# A nanobody against a Nitrosomonadales flagellar synthesis protein

The site on this flagellar synthesis protein from Nitrosomonadales is built from helices that display leucines, isoleucines and methionines beside acidic and basic side chains. A binder has to cover the greasy surface while accommodating the charges around it. Here the binder is a 116-residue nanobody (VHH). All structures and binding outcomes below are computed predictions, not measurements.

Target sequence: MSRSQVISNYESLSVLTEQMREAVMREDWDQLIGLEQQCSRHVAAMKPVDAAAVLDEPSRQIKIQLIKKILADDADIRSRTMEWMGQLQRIIQSNRQEQRLQHKYGGT

Starting nanobody: QVQLVESGGGLVQPRGSLRLSCAASGFTHAVLIYSWYRQAPGKEREMVSTIQVLYGEPNYSDSVKGRFTISRDNAKNTVYLHMNSLKPEDTAVYYCNAVSRSGSPWGQGTQVTVSS

In silico complex, binder last:
């Protein structure tokens, strides 16, 4: 339960968010969803350790810089994911226009 | 084998509540969007609610806003529709739809009947 464990937890979280950004760049959405789940579990495990930690000023500054980086990566991932969801919606709309079953059964 | 299995439908009195479930299995690619649709007799299938797995807010048709809530459990690949303040006009077969890279299959549907 040392200050190095707190910093190590944030370093690990930063690696996860970097991997998520890489997955978004490769359009590997299956990997991105898996990484997001790992991220969520990691954050949940960190909370009691982080809340209990007493950090000296140098360690606190390192933590702040890691948090800033993590938040910036998360914002980039969210932005890129939203762009992709827009593309997916267009693909879905195009497939529904082909409507082989819906045209054949013609609801009205 | 890709499957979506809806459950939780039934007969309910007006102003009652139901929770529908849709369990997804057999997908080779992650589900990205879950949706609930419904079809009343003699009507076209209409959207009820959607939810994106990543970073998305839920969306609702105007006819169900404030009464229905969509939620999901990513660990179980399950999506829920919490229906409150049910009205006779909510009577329909409710279908789950899931979108992945490899397609957007439908479930078989679950009947919801709101008696007068």
């Amino acid at each position: 339960m040392s200050r190095s464990q707190v910093i190590s937890n944030y370093e690990s979280l930063s690696v996860l968010t970097e991997q998520m950004r890489e997955a978004v760049m490769r359009e590997d959405w299956d990997q991105l969803i898996g990484l997001e789940q790992q991220c969520s579990r990691h954050v949940a495990a960190m909370k009691p350790v982080d809340a209990a930690a007493v950090l000296d000023e140098p360690s606190r500054q390192i933590k702040i810089q890691l948090i800033k980086k993590i938040l910036a990566d998360d914002a980039d991932i969210r932005s890129r994911t939203m762009e992709w969801m827009g593309q997916l919606q267009r693909i879905i709309q195009s497939n529904r226009q082909e409507q082989r079953l819906q045209h054949k059964y013609g609801g009205t | 084998q890709v499957q979506l299995v809806e459950s939780g439908g039934g007969l309910v009195q007006p102003r009652g509540s139901l929770r529908l479930s849709c369990a997804a299995s057999g997908f080779t690619h992650a589900v990205l969007i879950y949706s609930w649709y419904r079809q009343a007799p003699g009507k076209e299938r209409e959207m009820v609610s959607t939810i994106q797995v990543l970073y998305g807010e839920p969306n609702y048709s105007d006819s169900v806003k404030g009464r229905f809530t969509i939620s999901r459990d990513n660990a179980k690949n399950t999506v829920y529709l919490h229906m409150n303040s049910l009205k006779p006009e909510d009577t329909a077969v409710y279908y789950c739809n899931a979108v992945s890279r490899s397609g957007s299959p439908w479930g078989q549907g679950t009947q919801v009947t709101v008696s007068s």

Numbering is sequential along each chain and follows no antibody scheme. At the start, CDR1 lies against target Asp30, Ile33, Trp84, Met85 and Leu88. CDR2 meets a stretch that includes target Glu36, Asp74 and Arg78, and CDR3 reaches target Glu27, Leu88 and Ile92. Each round makes substitutions in the running best, initially this nanobody.

## Round 1: Q52I

The Q52I variant is predicted to bind more weakly than the running best, and is dropped. Binder Gln52, in CDR2, rests against target Met85. Isoleucine looks a reasonable partner for methionine, but the variant has no reliably modelled arrangement, so contacts cannot explain the loss.

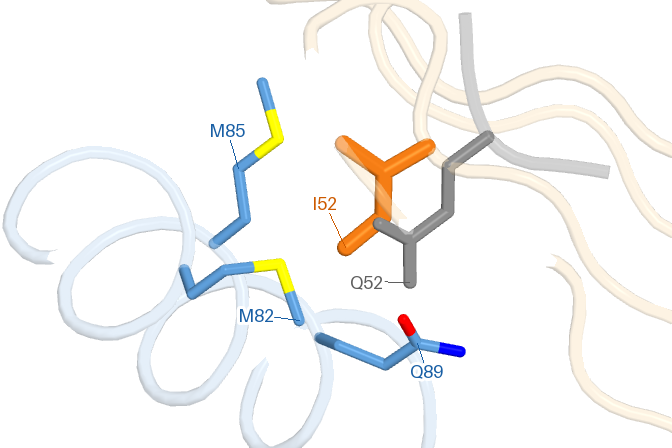
Q52I beside target Met82, Met85 and Gln89, with the old side chain gray, the new one orange and target residues blue. In every panel, a dashed line is a polar contact in that particular model; only those that persist from model to model count as bonds in the text.

## Round 2: H29N

It would seem that H29N leaves predicted affinity lower, so it is set aside. Binder His29, in CDR1, both hydrogen-bonds to target Asp30 and lies against it. Asparagine can donate a similar bond but offers less surface, which may matter in this background. Its placement is uncertain.

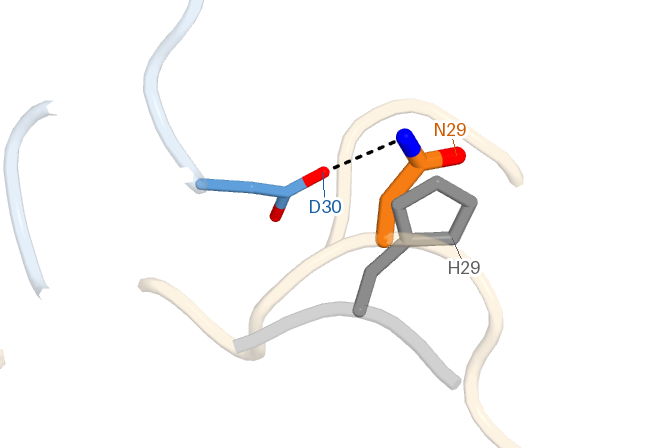
H29N beside target Asp30.

## Round 3: Y55S/N97S

Y55S/N97S yields a binder expected to grip the target less firmly than the running best, and neither substitution is kept. Binder Tyr55, in CDR2, hydrogen-bonds to target Asp74 and covers Ile77, Arg78 and Thr81, while binder Asn97, in CDR3, has no lasting partner. Serine lacks tyrosine's reach and ring, making position 55 the likelier cause, but the changes are not separated and no dependable complex emerges.

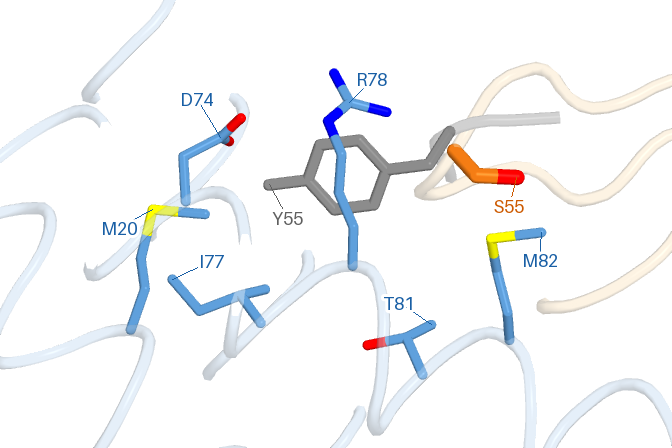
Y55S among target Asp74, Ile77, Arg78 and Thr81.

## Round 4: Y55D

The binder is altered by Y55D, and its predicted grip is greatly loosened. The variant cannot be placed with confidence. Aspartate removes the ring that covers target Ile77 and Arg78 and brings a negative charge toward target Asp74, and either could be costly. Tyr55 stays.

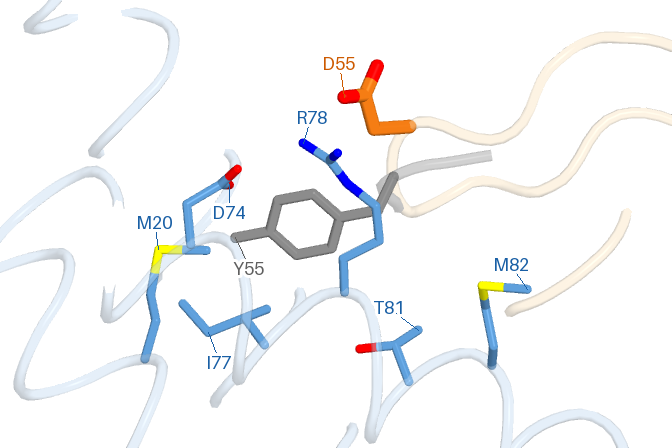
Y55D among target Asp74, Ile77, Arg78 and Thr81.

## Round 5: H29N/L32W

Against the target, the H29N/L32W form is predicted to perform better than the running best, and replaces it. In CDR1, Leu32 touches target Trp84 and Leu88. Trp32 keeps those, extends to target Trp29 and Ile33, and hydrogen-bonds to Asp30. Binder Asn29 retains the bond to Asp30 without histidine's packing. Elsewhere, binder Thr50 gains a bond to target Gln89, and binder Ala30 loses its backbone bond to Asp30.

Since H29N alone is unfavorable, the gain probably comes from tryptophan, whose broad ring and NH donor suit a nonpolar patch with an acidic edge.

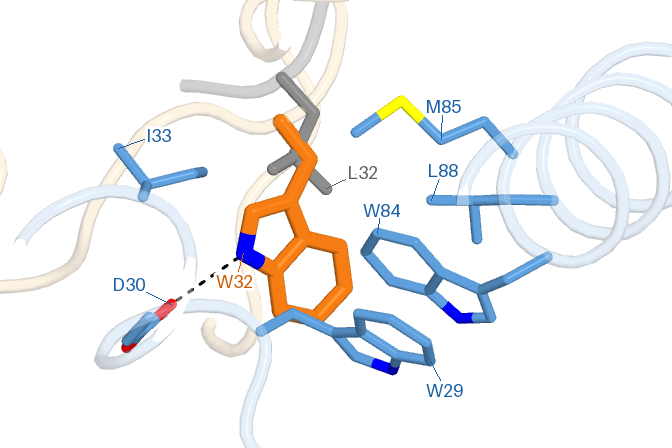
L32W among target Trp29, Asp30, Ile33, Trp84 and Leu88.

## Round 6: T50I

The T50I variant is expected to bind far more weakly than the running best, and is discarded. Binder Thr50, in CDR2, hydrogen-bonds to target Gln89, whereas isoleucine only grazes Gln89 and Ile92. Contact with target Thr81 also passes from binder Leu54 to Tyr55. A larger, nonpolar side chain may sit poorly here, though these modest shifts do not fully explain so large a drop.

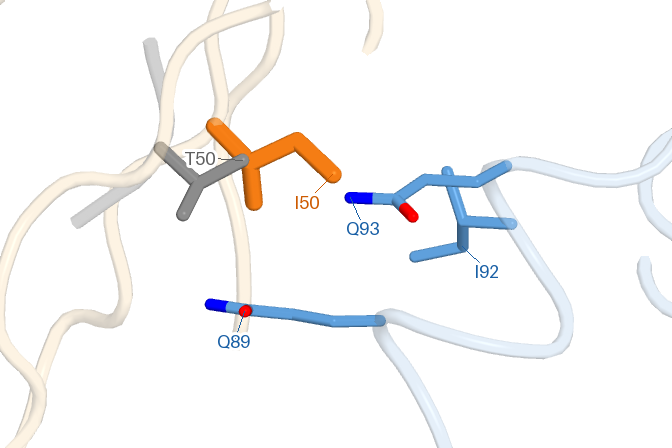
T50I near target Gln89, Ile92 and Gln93.

## Round 7: N97K

It would seem that N97K leaves predicted affinity much lower, so Asn97 remains. In the running best, this CDR3 residue hydrogen-bonds to target Arg96. Lysine would put a longer, positive side chain beside that arginine. Repulsion is plausible, but there is no trustworthy model to confirm it.

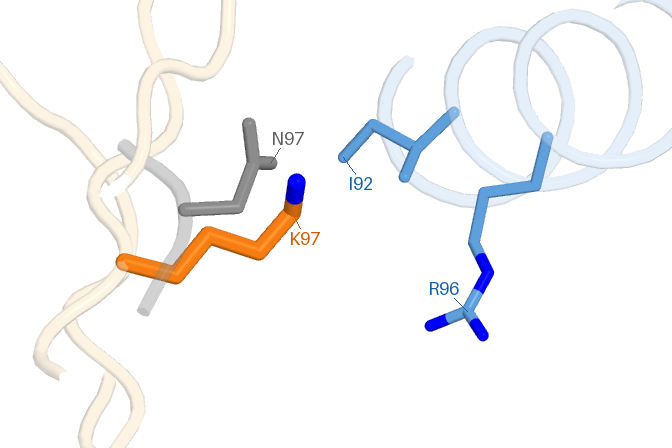
N97K near target Ile92 and Arg96.

## Round 8: V99I/R101L

V99I/R101L yields a binder expected to grip much less firmly than the running best, and is not kept. In CDR3, Val99 leans on target Ile92 and Arg101 brushes target Asp30. The pair adds bulk at the first position and removes a complementary charge at the second. The variant's position is unresolved, and neither change can be blamed alone.

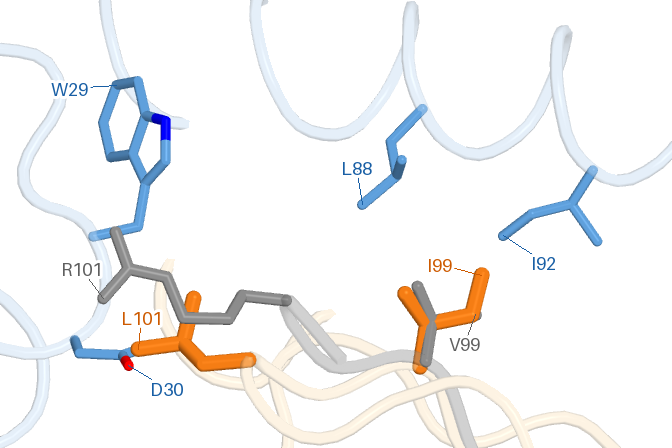
V99I/R101L laid onto the earlier design's pose, near target Asp30, Leu88 and Ile92.

## Round 9: T50H/Y55E

The binder is altered by T50H/Y55E, which sharply loosens its modelled grip, and both are dropped. Histidine replaces the small threonine bonded to target Gln89, and glutamate replaces the ring lying against target Ile77 and Arg78. No reliable complex is obtained. Other substitutions at each position are also unfavorable, so either could contribute.

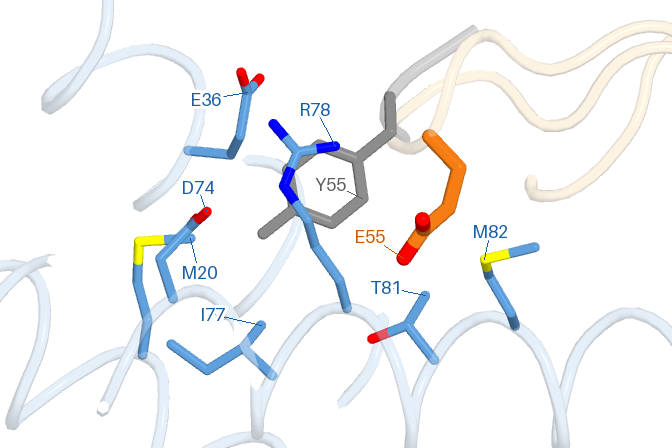
Y55E laid onto the earlier design's pose, near target Glu36, Asp74, Ile77 and Arg78.

## Round 10: N29H/R101P

Against the target, the N29H/R101P form is predicted to perform worse than the running best, which stands. Restored His29 bonds to and lies against target Asp30, and binder Ala30 regains its backbone bond there. However, binder Trp32 loses its bond to Asp30, binder Thr50 loses its bond to target Gln89, and Pro101 lacks arginine's light touch on Asp30. The cost could come from the reorganized CDR1, the missing charge or proline's constraint on CDR3.

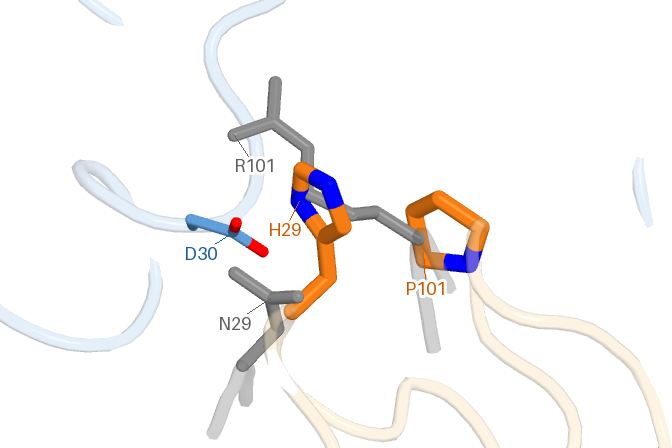
N29H/R101P near target Asp30.

## Round 11: V31L

The V31L variant is predicted to bind on par with the running best, and is not adopted. At this CDR1 position, valine and leucine both merely skim target Ile33, so the extra carbon seems to find little to cover. The bond from binder Thr50 to target Gln89 disappears without evident cost, suggesting that its loss alone does not explain round 6.

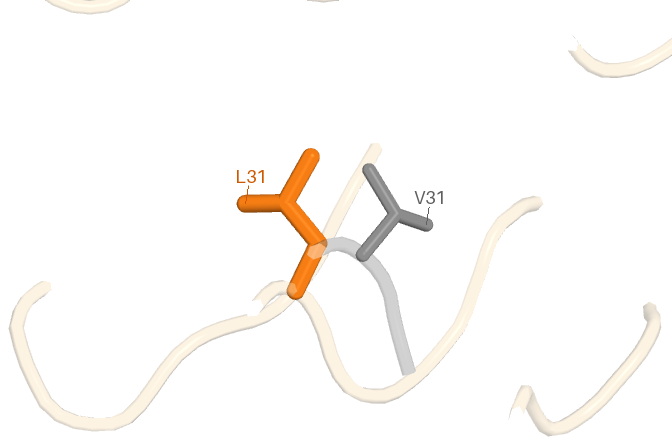
V31L, with no target residue close enough to be drawn.

## Round 12: V99Y

It would seem that V99Y leaves predicted affinity about where it was, and Val99 is retained. Tyrosine keeps the contact with target Ile92 and adds Leu88, while binder Tyr55 picks up target Thr81. There is evidently room for a ring in the model, but additional contacts do not guarantee a gain.

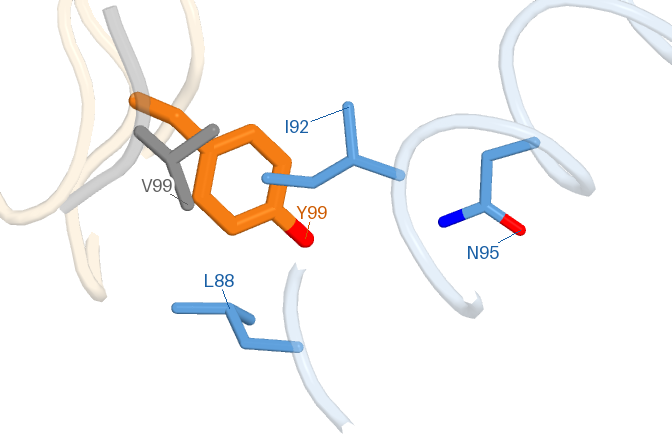
V99Y near target Leu88, Ile92 and Asn95.

## Round 13: G56S

G56S yields a binder expected to grip the target more firmly, and it becomes the running best. Neither glycine nor serine at this CDR2 position makes a persistent target contact. Elsewhere, binder framework residue Asn74 gains a hydrogen bond to target Gln37, and binder Thr50 loses its bond to target Gln89. The benefit is presumably indirect, perhaps because serine restricts the loop's flexibility.

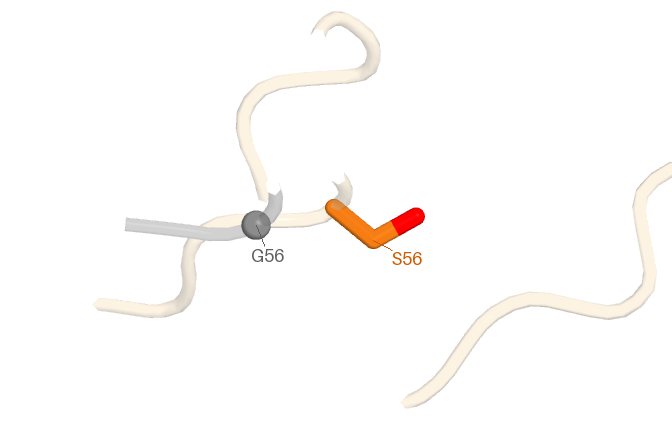
G56S, with no target residue near enough to be drawn.

## Round 14: R101S

The binder is altered by R101S. Its predicted grip is thereby loosened, so Arg101 stays. Both side chains make only marginal contact with target Asp30, which does not explain the difference. Attraction between opposite charges can act without close packing, and its removal would fit all three replacements of Arg101.

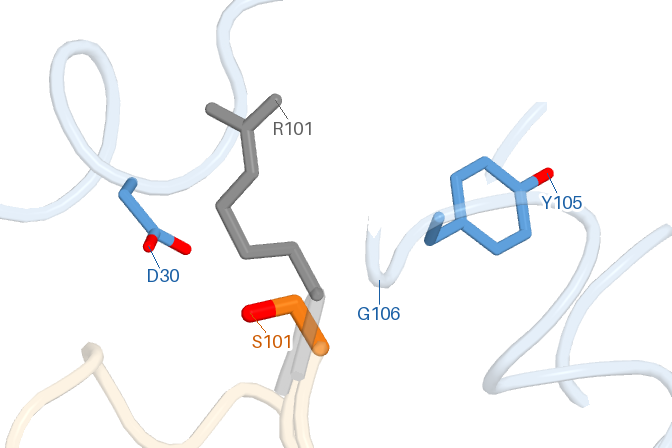
R101S near target Asp30, Tyr105 and Gly106.

## Round 15: L54H/S104G

Against the target, the L54H/S104G form is predicted to perform far worse than the running best, and is discarded. Binder Leu54, in CDR2, nestles among target Leu32, Ile33, Glu36, Thr81 and Trp84, while Ser104, in CDR3, only brushes target Asn95. Polar histidine may suit that largely nonpolar pocket poorly, but glycine could also unsettle CDR3. The uncertain model cannot distinguish these causes.

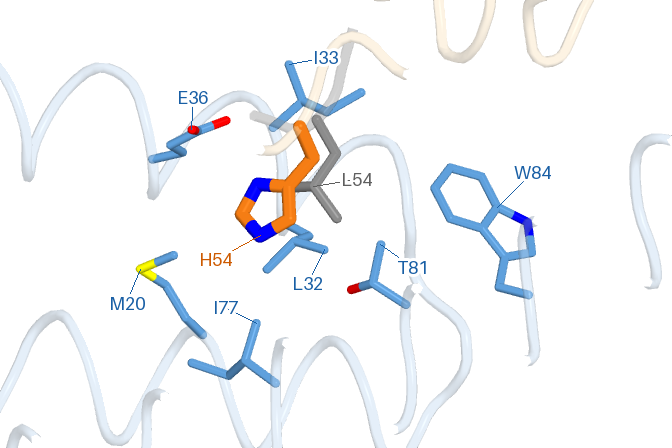
L54H among target Leu32, Ile33, Glu36, Thr81 and Trp84.

## Round 16: Y55E

The Y55E variant is expected to bind far more weakly than the running best, and is not kept. Binder Tyr55 now lies against target Glu36 and Arg78 and hydrogen-bonds to Asp74. Glutamate could in principle pair with the arginine, but it sacrifices the ring and approaches acidic neighbors. As with aspartate, no credible placement results.

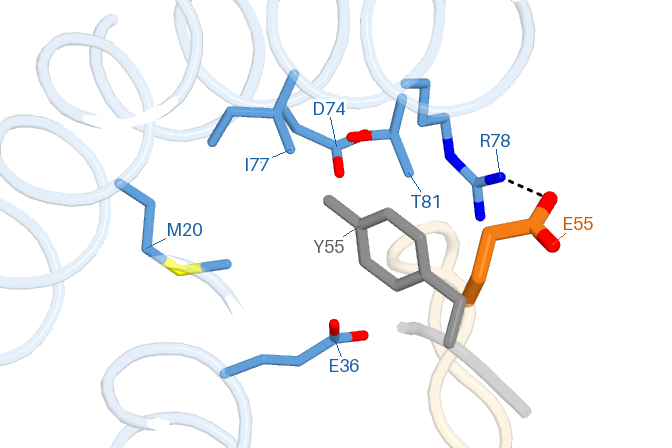
Y55E among target Glu36, Asp74, Ile77 and Arg78.

## Round 17: Q52I

It would seem that Q52I leaves predicted affinity higher, making this the new running best. Where Gln52 touches only target Met85, Ile52 also reaches Leu88, Gln89 and Ile92. Binder Ile33 gains target Ile91, and framework Tyr37 meets target Gln99 and bonds to the backbone of Arg96. Binder Trp32 lets go of target Trp29, and binder Val53 of target Ile33.

The same substitution is unfavorable in round 1. The intervening changes may position CDR2 so that isoleucine can use this hydrophobic helix face.

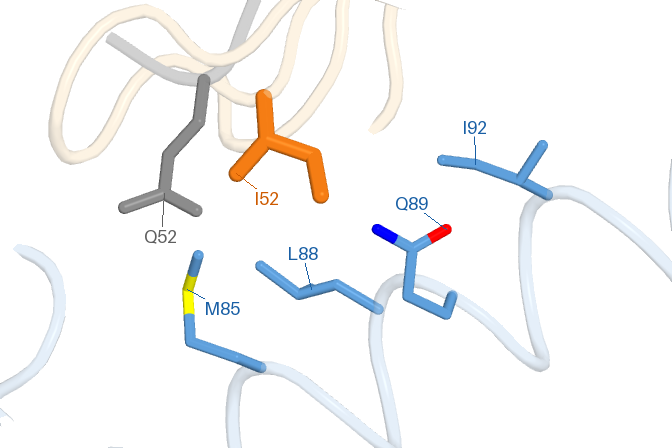
Q52I among target Met85, Leu88, Gln89 and Ile92.

## The resulting design

The best design overall carries H29N/L32W/Q52I/G56S. It is predicted to bind far better than the starting nanobody, with a confidently modelled interface.

Final nanobody: QVQLVESGGGLVQPRGSLRLSCAASGFTNAVWIYSWYRQAPGKEREMVSTIIVLYSEPNYSDSVKGRFTISRDNAKNTVYLHMNSLKPEDTAVYYCNAVSRSGSPWGQGTQVTVSS

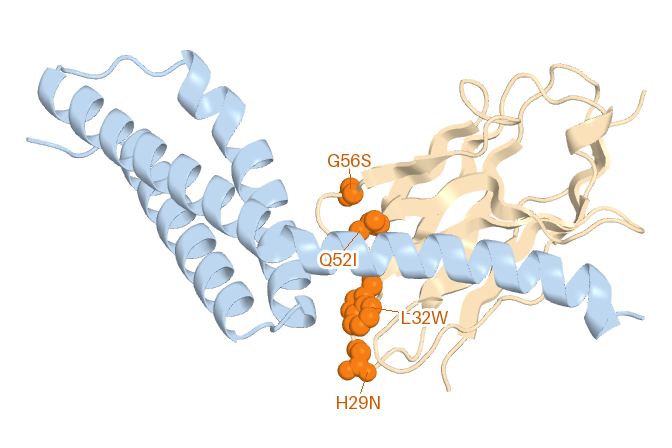
The whole final complex, with the target pale blue, the binder pale orange and side chains that differ from the start as orange spheres.

## What the target wants

The predictions favor nonpolar coverage of the target stretch from Trp84 to Ile92, supplied by binder Trp32, Ile33, Ile52 and Val99, with Leu54 beside target Leu32 and Ile33. The benefit of Ile52 depends on the rest of the binder. Target Asp30 is best met by donors and positive charge: in the final model, binder Trp32 and the Ala30 backbone hydrogen-bond to it, and Arg101 forms a salt bridge.

Tyrosine is preferred at binder position 55, against target Glu36 and Arg78, along with threonine at 50 and serine at 56. Binder framework residues, including Tyr37, Glu44, Arg45, Met47 and Trp106, extend the interface along target Arg96 to His103, though none is tested by substitution.

The predictions argue against acidic residues at binder position 55, isoleucine at 50, lysine at 97 and giving up Arg101. Leucine at 31 and tyrosine at 99 are tolerated, but bring no expected gain.